A minibinder against a Prevotella SRPBCC family protein

The target was an SRPBCC family protein from an unclassified Prevotella, and the sequence used may be one domain of it. The site was a largely hydrophobic surface formed by helices, strands and their connecting loops, with charged residues scattered through it.

Target sequence: MARYKGNTVAIARPIETVYDRVSDLSGYQQYVDRLPDDIKAKIGDVVFEPDAIYIGTPMGKVALKMTEKNRPADVKFEAQGSPVPLSVKLQLEAPEAEKTLLTPVVEVEVPGMMLPFVGPKMQSAADQLSTLIGNLFGGALS

Starting binder, 65 residues: MSIKKFFRFLKRIFKIVGLVILLVIFKDSGDEKALYKNLSKYLYGVDKIFDNDDEEEEEEEEEEN

Folding the sequences together gives this model.
């Protein structure tokens, strides 16, 4: 099982607010439904439920199900129908009352023959999560 | 299992994880233009990471000769 941890993302909200947003996905479908068609095409097939995400992939339909909810510290999704064991954890910390640090962690069992080709891309993708989100807040923090 | 299929699978997973995180950040803002811009940038970046095998373009040009 290989573990890929993104950098910590700072969100200017109380930890309980951020936890409620990551632990109950009610209403996320309406945001997705309103996305421009070109963005929807890049995302692909996705359906949100309050505690699960259903994803169309070239390897079949996969469900990311919330299997652990440790309020307010973390939420864990485990993949069902995935070709390999895979999980996503969103870890939360409150350094201050109005600040939450979110750390995404992806764990995946990469077949050993594929690891030299997959590992570098997984690390780049994990870094992309944190770098992009950091850039979104950069202007607001100046 | 094809490595290209596995890349496309992983690509889809990272796109959805990033989508969730961006929606968490923008849920209160009401700034849909900022959401669309940054989501588009993120999705493009993920595509570049997993689709970075464009070396086949050189082979197509050679066949024309």

The binder's first helix made most of the contacts, with help from its second. All structures and binding effects described here were computed rather than measured. Each step was made on, and compared with, the best design so far, called the template.

The first step combined R12Q and V20T, and the design ranked higher. Binder Arg12 had lain against target Ile55 and Thr57 and hydrogen-bonded to the backbone of Gly56. Glutamine kept that packing and bonded to the backbone of Ile43 instead, suggesting that a shorter, neutral donor sufficed. Threonine, about the size of the valine it replaced, stayed on target Phe48 and also reached Ile53. Either change could have supplied the gain, and both entered the template.

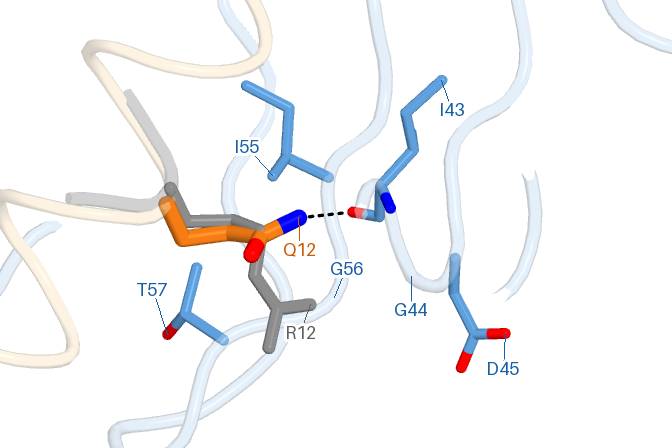
R12Q near target Ile43, Ile55, Gly56 and Thr57, with the old side chain gray, the new one orange and target residues blue. These views use one predicted model apiece and draw its polar contacts as dashes; the discussion ignores those that don't recur across predictions.

With K5L and L23F, the ranking was essentially unchanged. Leucine at binder position 5 met target Pro58 and Met59 just as lysine had. Phenylalanine at 23 kept the leucine's contacts with target Tyr28, Tyr31 and Phe48 and added Val32, while binder Thr20 lost Ile53. The aromatic patch seemed to have room for a ring without rewarding it, and the template stayed as it was.

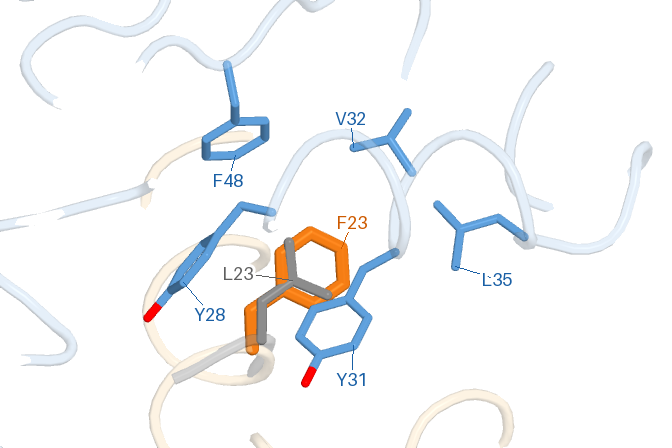
L23F among target Tyr28, Tyr31, Val32 and Phe48.

F7I with E60F also left the design ranked about level. Binder Phe7 had covered target Phe117, Val118 and Lys121, whereas isoleucine reached only Lys121. Position 60 had no lasting contact with either side chain. The lost packing apparently cost little, but neither change was kept.

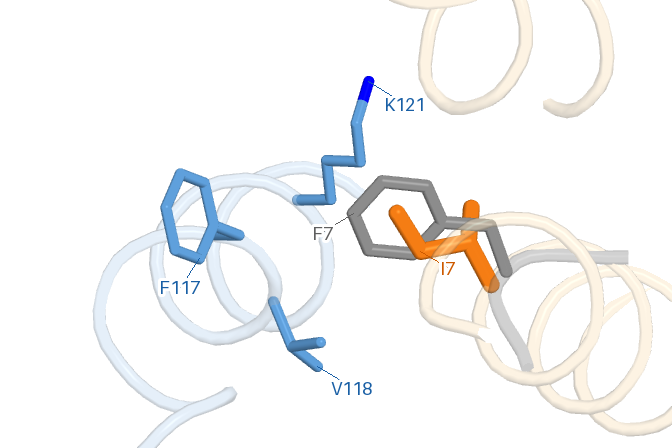
F7I beside target Phe117, Val118 and Lys121.

The next step paired I25A with E57I, and the modelled interface improved. Binder Ile25 had rested on target Phe137, and alanine touched both Phe137 and Leu136. A smaller side chain may have let the helix settle against this loop, and alanine also favors helical structure. Position 57 stayed clear of the target, so the contacts did not explain any part it played. Both changes were carried forward.

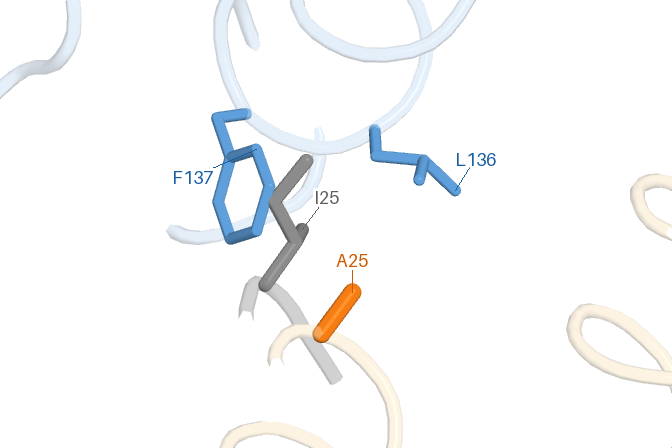
I25A next to target Leu136 and Phe137.

F14Y and L23E together ranked lower. Binder Phe14 had sat among target Val106, Met122, Ala125 and Leu129. Tyrosine hydrogen-bonded to the backbone of Met122 and reached Ala126, but lost Leu129. Glutamate at 23 gave up target Phe48 and formed a salt bridge with Arg21. The new polar bonds may not have repaid the cost of stripping water from a hydroxyl and a carboxylate, and the pair was dropped.

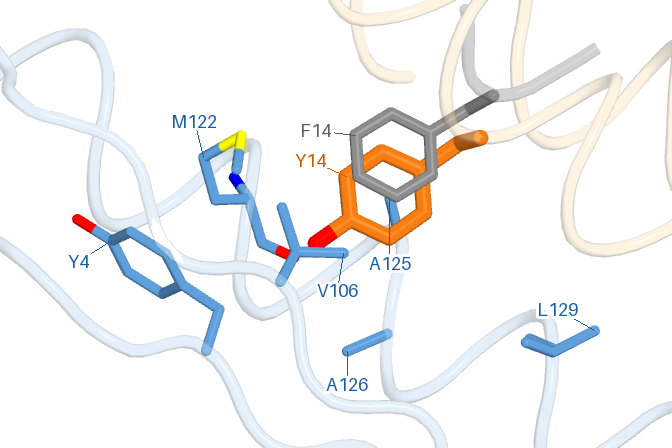
F14Y among target Val106, Met122, Ala125, Ala126 and Leu129.

When F14Y was combined with L10I, the modelled interface deteriorated. Isoleucine at binder position 10 touched target Met122, as leucine had. This time Tyr14 kept target Val106 and Leu129 but lost Met122 and Ala125, and made no hydrogen bond. Two losses with tyrosine suggested that this nonpolar pocket disfavored the hydroxyl, although F14Y was never tested alone. The template kept Leu10 and Phe14.

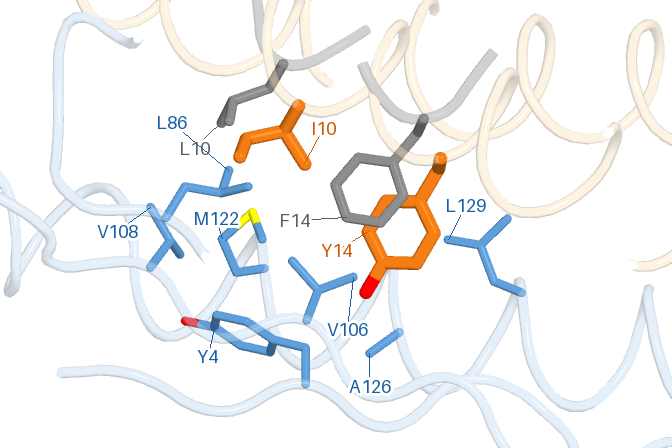
F14Y and L10I near target Val106, Met122 and Leu129.

The design carrying V17Y and L23Y ranked below the template. Binder Val17 had contacted target Val88 and Leu129, and tyrosine extended further, to Phe77 and Leu90. Tyrosine at 23 stayed with target Tyr28 and Tyr31 but exchanged Phe48 for Gly27. Binder residues 13, 20 and 22 lost contacts as well, so the larger side chains may have shifted the helix while bringing hydroxyls into greasy surroundings. Neither was retained.

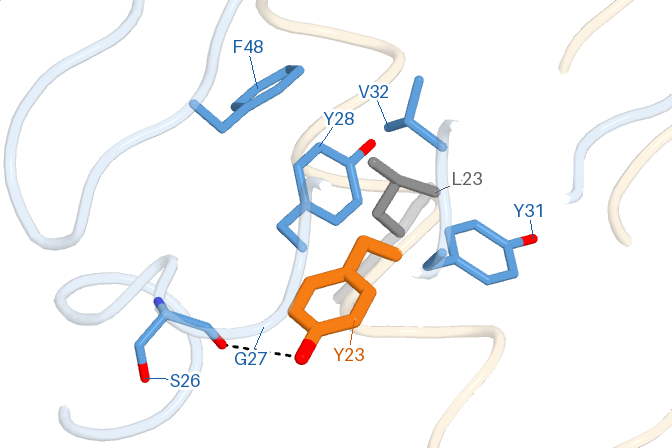
L23Y near target Gly27, Tyr28, Tyr31 and Phe48.

F6M and F26S made no appreciable difference to the ranking. Methionine at binder position 6 kept target Val84, Val110 and Met114 but lost the phenylalanine's contacts with Pro83 and Val118. Serine at 26 no longer touched target Tyr31. Neither ring appeared essential, though the template remained unchanged.

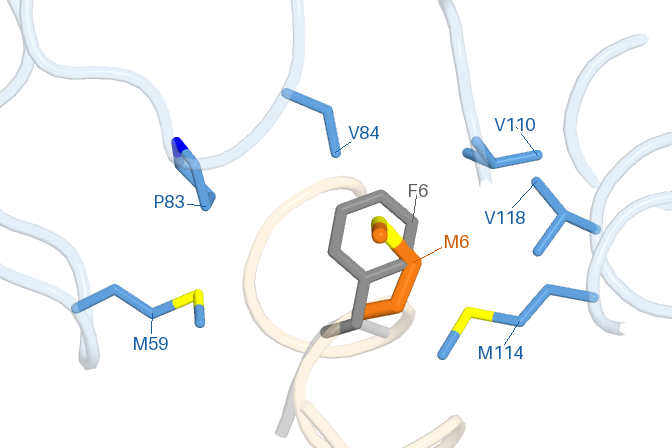
F6M among target Pro83, Val84, Val110, Met114 and Val118.

A step introducing K5E and L22E ranked higher. Binder Lys5 had lain on target Pro58 and Met59, and Leu22 on Leu132 and Leu136. The glutamates only grazed the target, one at Met59 and the other at Leu132 and Asn135, so direct packing did not account for the gain. These were probably rim positions where a carboxylate could stay solvated, and later models showed Glu22 hydrogen-bonded to target Asn135. Both changes joined the template.

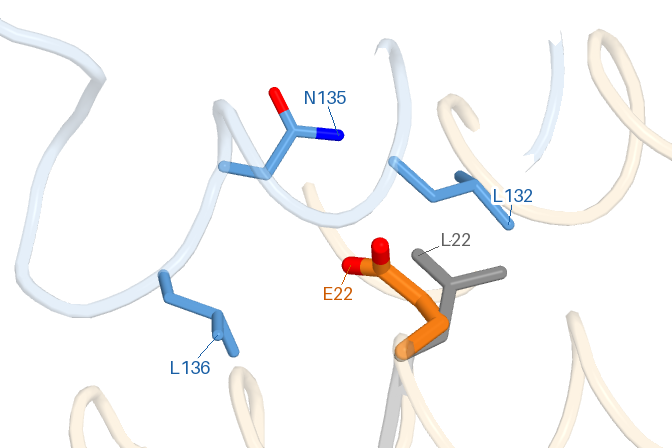
L22E beside target Leu132, Asn135 and Leu136.

With F6L and V24W, the modelled interface improved. Binder Val24 had touched target Arg21, Tyr28 and Leu136. Tryptophan gave up Leu136 but kept the other two, reached Val22, Phe77 and Leu90, and hydrogen-bonded to the target backbone at Arg21 and Asp24. An indole offers a broad nonpolar face and an NH donor, which plausibly suited a pocket edged by backbone carbonyls. Leucine at 6 contacted target Val84 and Val110, where phenylalanine had met Val84, Met114 and Val118. Tryptophan looked the likelier source of the gain, and both changes were adopted.

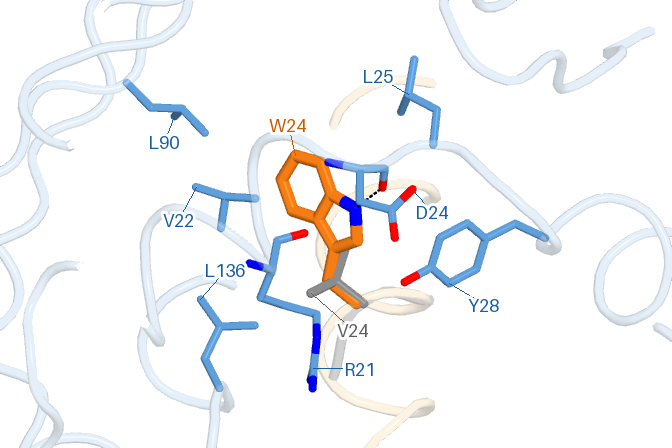
V24W among target Arg21, Val22, Asp24, Tyr28 and Leu90.

W24A with K27A ranked lower. Alanine at binder position 24 still touched target Arg21 and Tyr28, but lost the hydrogen bonds and the reach to Val22, Phe77 and Leu90. Binder Lys27 had lain along target Arg21 and Tyr28 and formed a salt bridge with Asp24, whereas alanine merely touched Arg21 and Tyr31. Either the emptied pocket or the missing ion pair could have been responsible, and the template stood.

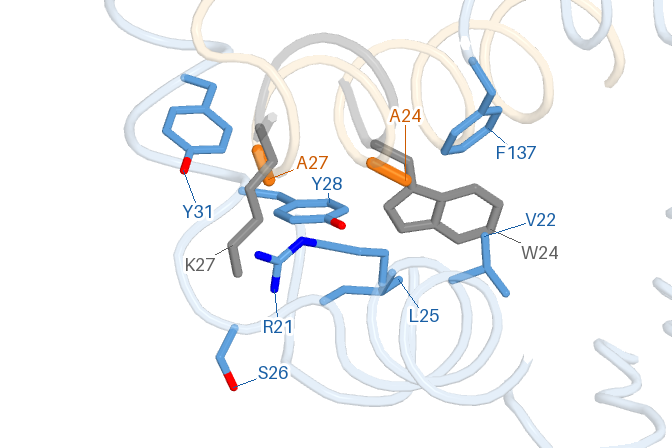
W24A and K27A near target Arg21, Val22, Tyr28 and Tyr31.

Combining L23I with K27A made the modelled interface deteriorate sharply. Isoleucine kept the leucine's contacts with target Tyr28 and Phe48 and added Tyr31, while alanine at 27 again lost the salt bridge to target Asp24, along with Tyr28. Binder residues 14, 16 and 22 also lost contacts. Branching close to the backbone may have disturbed the helix at 23, but the local contacts did not explain so large a fall. Both changes were discarded.

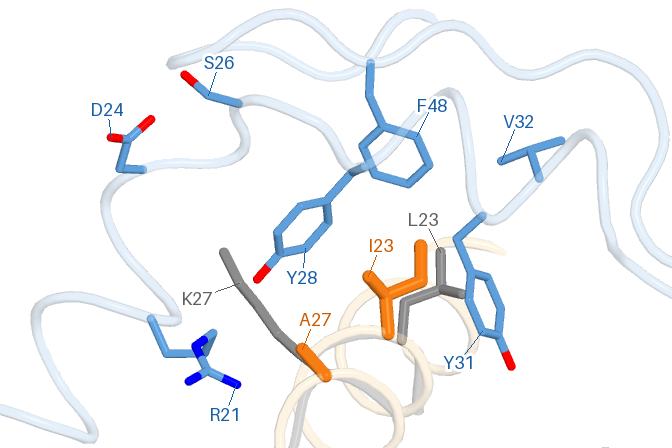
L23I and K27A near target Arg21, Asp24, Tyr28, Tyr31 and Phe48.

The pairing of W24A and Y36K ranked lower than the template. Binder Ala24 was once more confined to target Arg21 and Tyr28. In the second helix, lysine kept the tyrosine's contacts with target Pro36 and Ile39 but lost Leu35. Since the design fell even with Lys27 intact, the case for binder Trp24 grew stronger, and the template was retained.

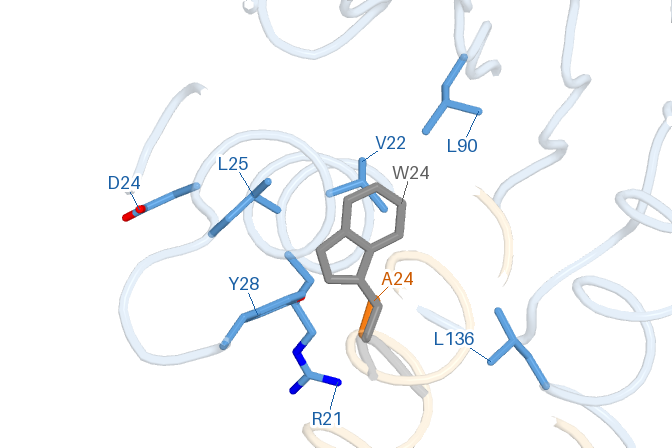
W24A among target Arg21, Val22, Asp24, Tyr28 and Leu90.

After Y36H and N52D, the ranking held about steady. Histidine, like lysine before it, kept target Pro36 and Ile39 and lost Leu35, which binder Leu39 now touched. Position 52 only brushed target Lys121, whether asparagine or aspartate. Neither change was taken up, but this tolerance at 36 hinted that W24A had caused the preceding loss.

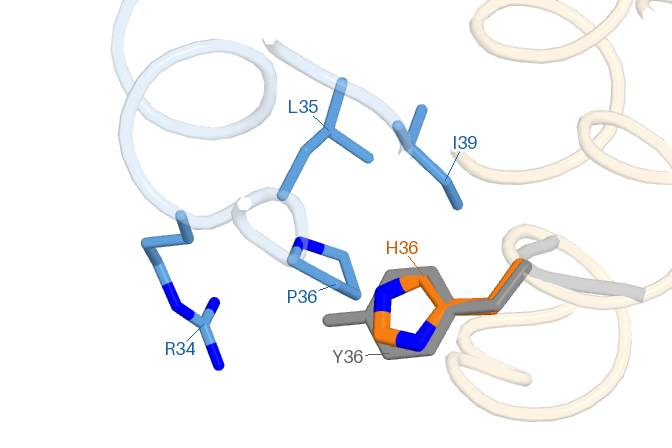
Y36H beside target Leu35, Pro36 and Ile39.

L10K and E22R ranked far lower. Binder Leu10 had rested on target Met122, and Glu22 had hydrogen-bonded to Asn135. The variant could not be placed reliably on the target, so its contacts were unknown. A lysine charge on the hydrophobic face of the helix was a plausible cause, but the charge reversal at 22 could also have contributed. The pair was rejected.

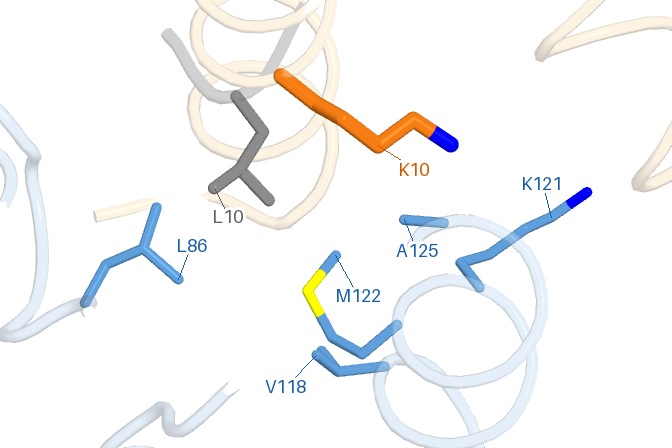
L10K near target Leu86, Val118 and Met122.

The modelled interface deteriorated greatly with L23V and I49M. Valine at binder position 23 kept target Tyr28 and picked up Tyr31, but lost Phe48. Methionine at 49 preserved the backbone hydrogen bond to target Lys121 and the packing on Ser124 and Ala125, while its other contact moved from Lys121 to Gln128. As with isoleucine, a β-branched residue at 23 accompanied a steep fall, which suggested a problem of shape, though methionine could not be cleared. Neither change was kept.

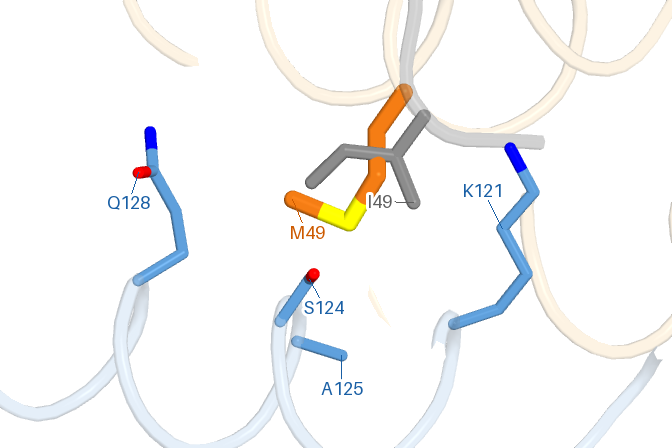
I49M beside target Lys121, Ser124, Ala125 and Gln128.

V17R with F50M ranked much lower. Arginine lost the valine's contacts with target Val88 and Leu129 and touched Leu64 instead, placing a charge in nonpolar surroundings. Methionine at binder position 50 kept target Lys121 but traded the phenylalanine's contact with Ala125 for Met122. Taken with the tyrosine result, this suggested that position 17 suited a compact hydrophobic residue. The template was left unchanged.

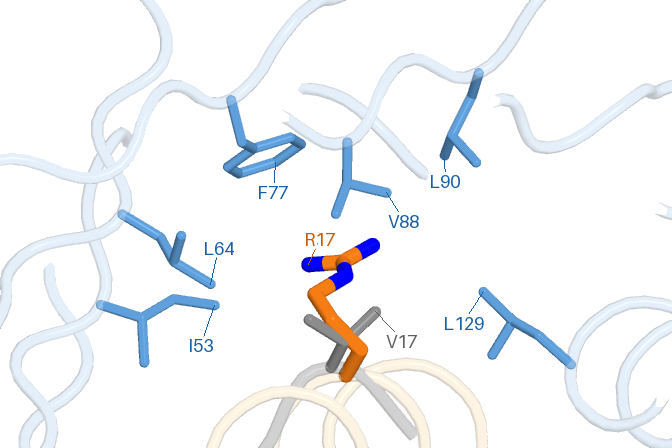
V17R among target Leu64, Val88 and Leu129.

The best design overall was the template formed by F6L and V24W, which also carried K5E, R12Q, V20T, L22E, I25A and E57I. It ranked far higher than the start, and its interface was predicted with confidence.

Final binder: MSIKELFRFLKQIFKIVGLTIELWAFKDSGDEKALYKNLSKYLYGVDKIFDNDDEEIEEEEEEEN

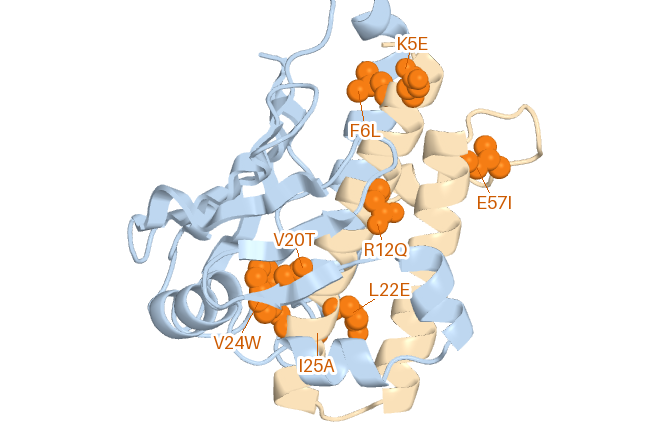
The final complex, with the target pale blue, the binder pale orange and side chains that differ from the start shown as orange spheres.

The predictions favored a long helix with a hydrophobic core of contacts, with binder Leu10 on target Met122, Phe14 between Val106 and Leu129, Val17 on Val88, and Leu23 against Tyr28 and Phe48. Binder Trp24 had good support as an anchor combining deep packing with backbone hydrogen bonds, and Lys27 paired with target Asp24. The favored designs also had a neutral donor at binder position 12, small residues at 20 and 25, and glutamates at 5 and 22. In the second helix, binder Tyr42, Ile49 and Phe50 covered the target helix from Lys121 to Leu132, while positions 6, 7, 26 and 36 appeared more forgiving.

Because changes always came in pairs, individual assignments remained inferences. With that caution, the predictions argued against charge at binder positions 10, 17 and 23, tyrosine at 14, 17 and 23, β-branching at 10 and 23, and alanine at 24 and 27.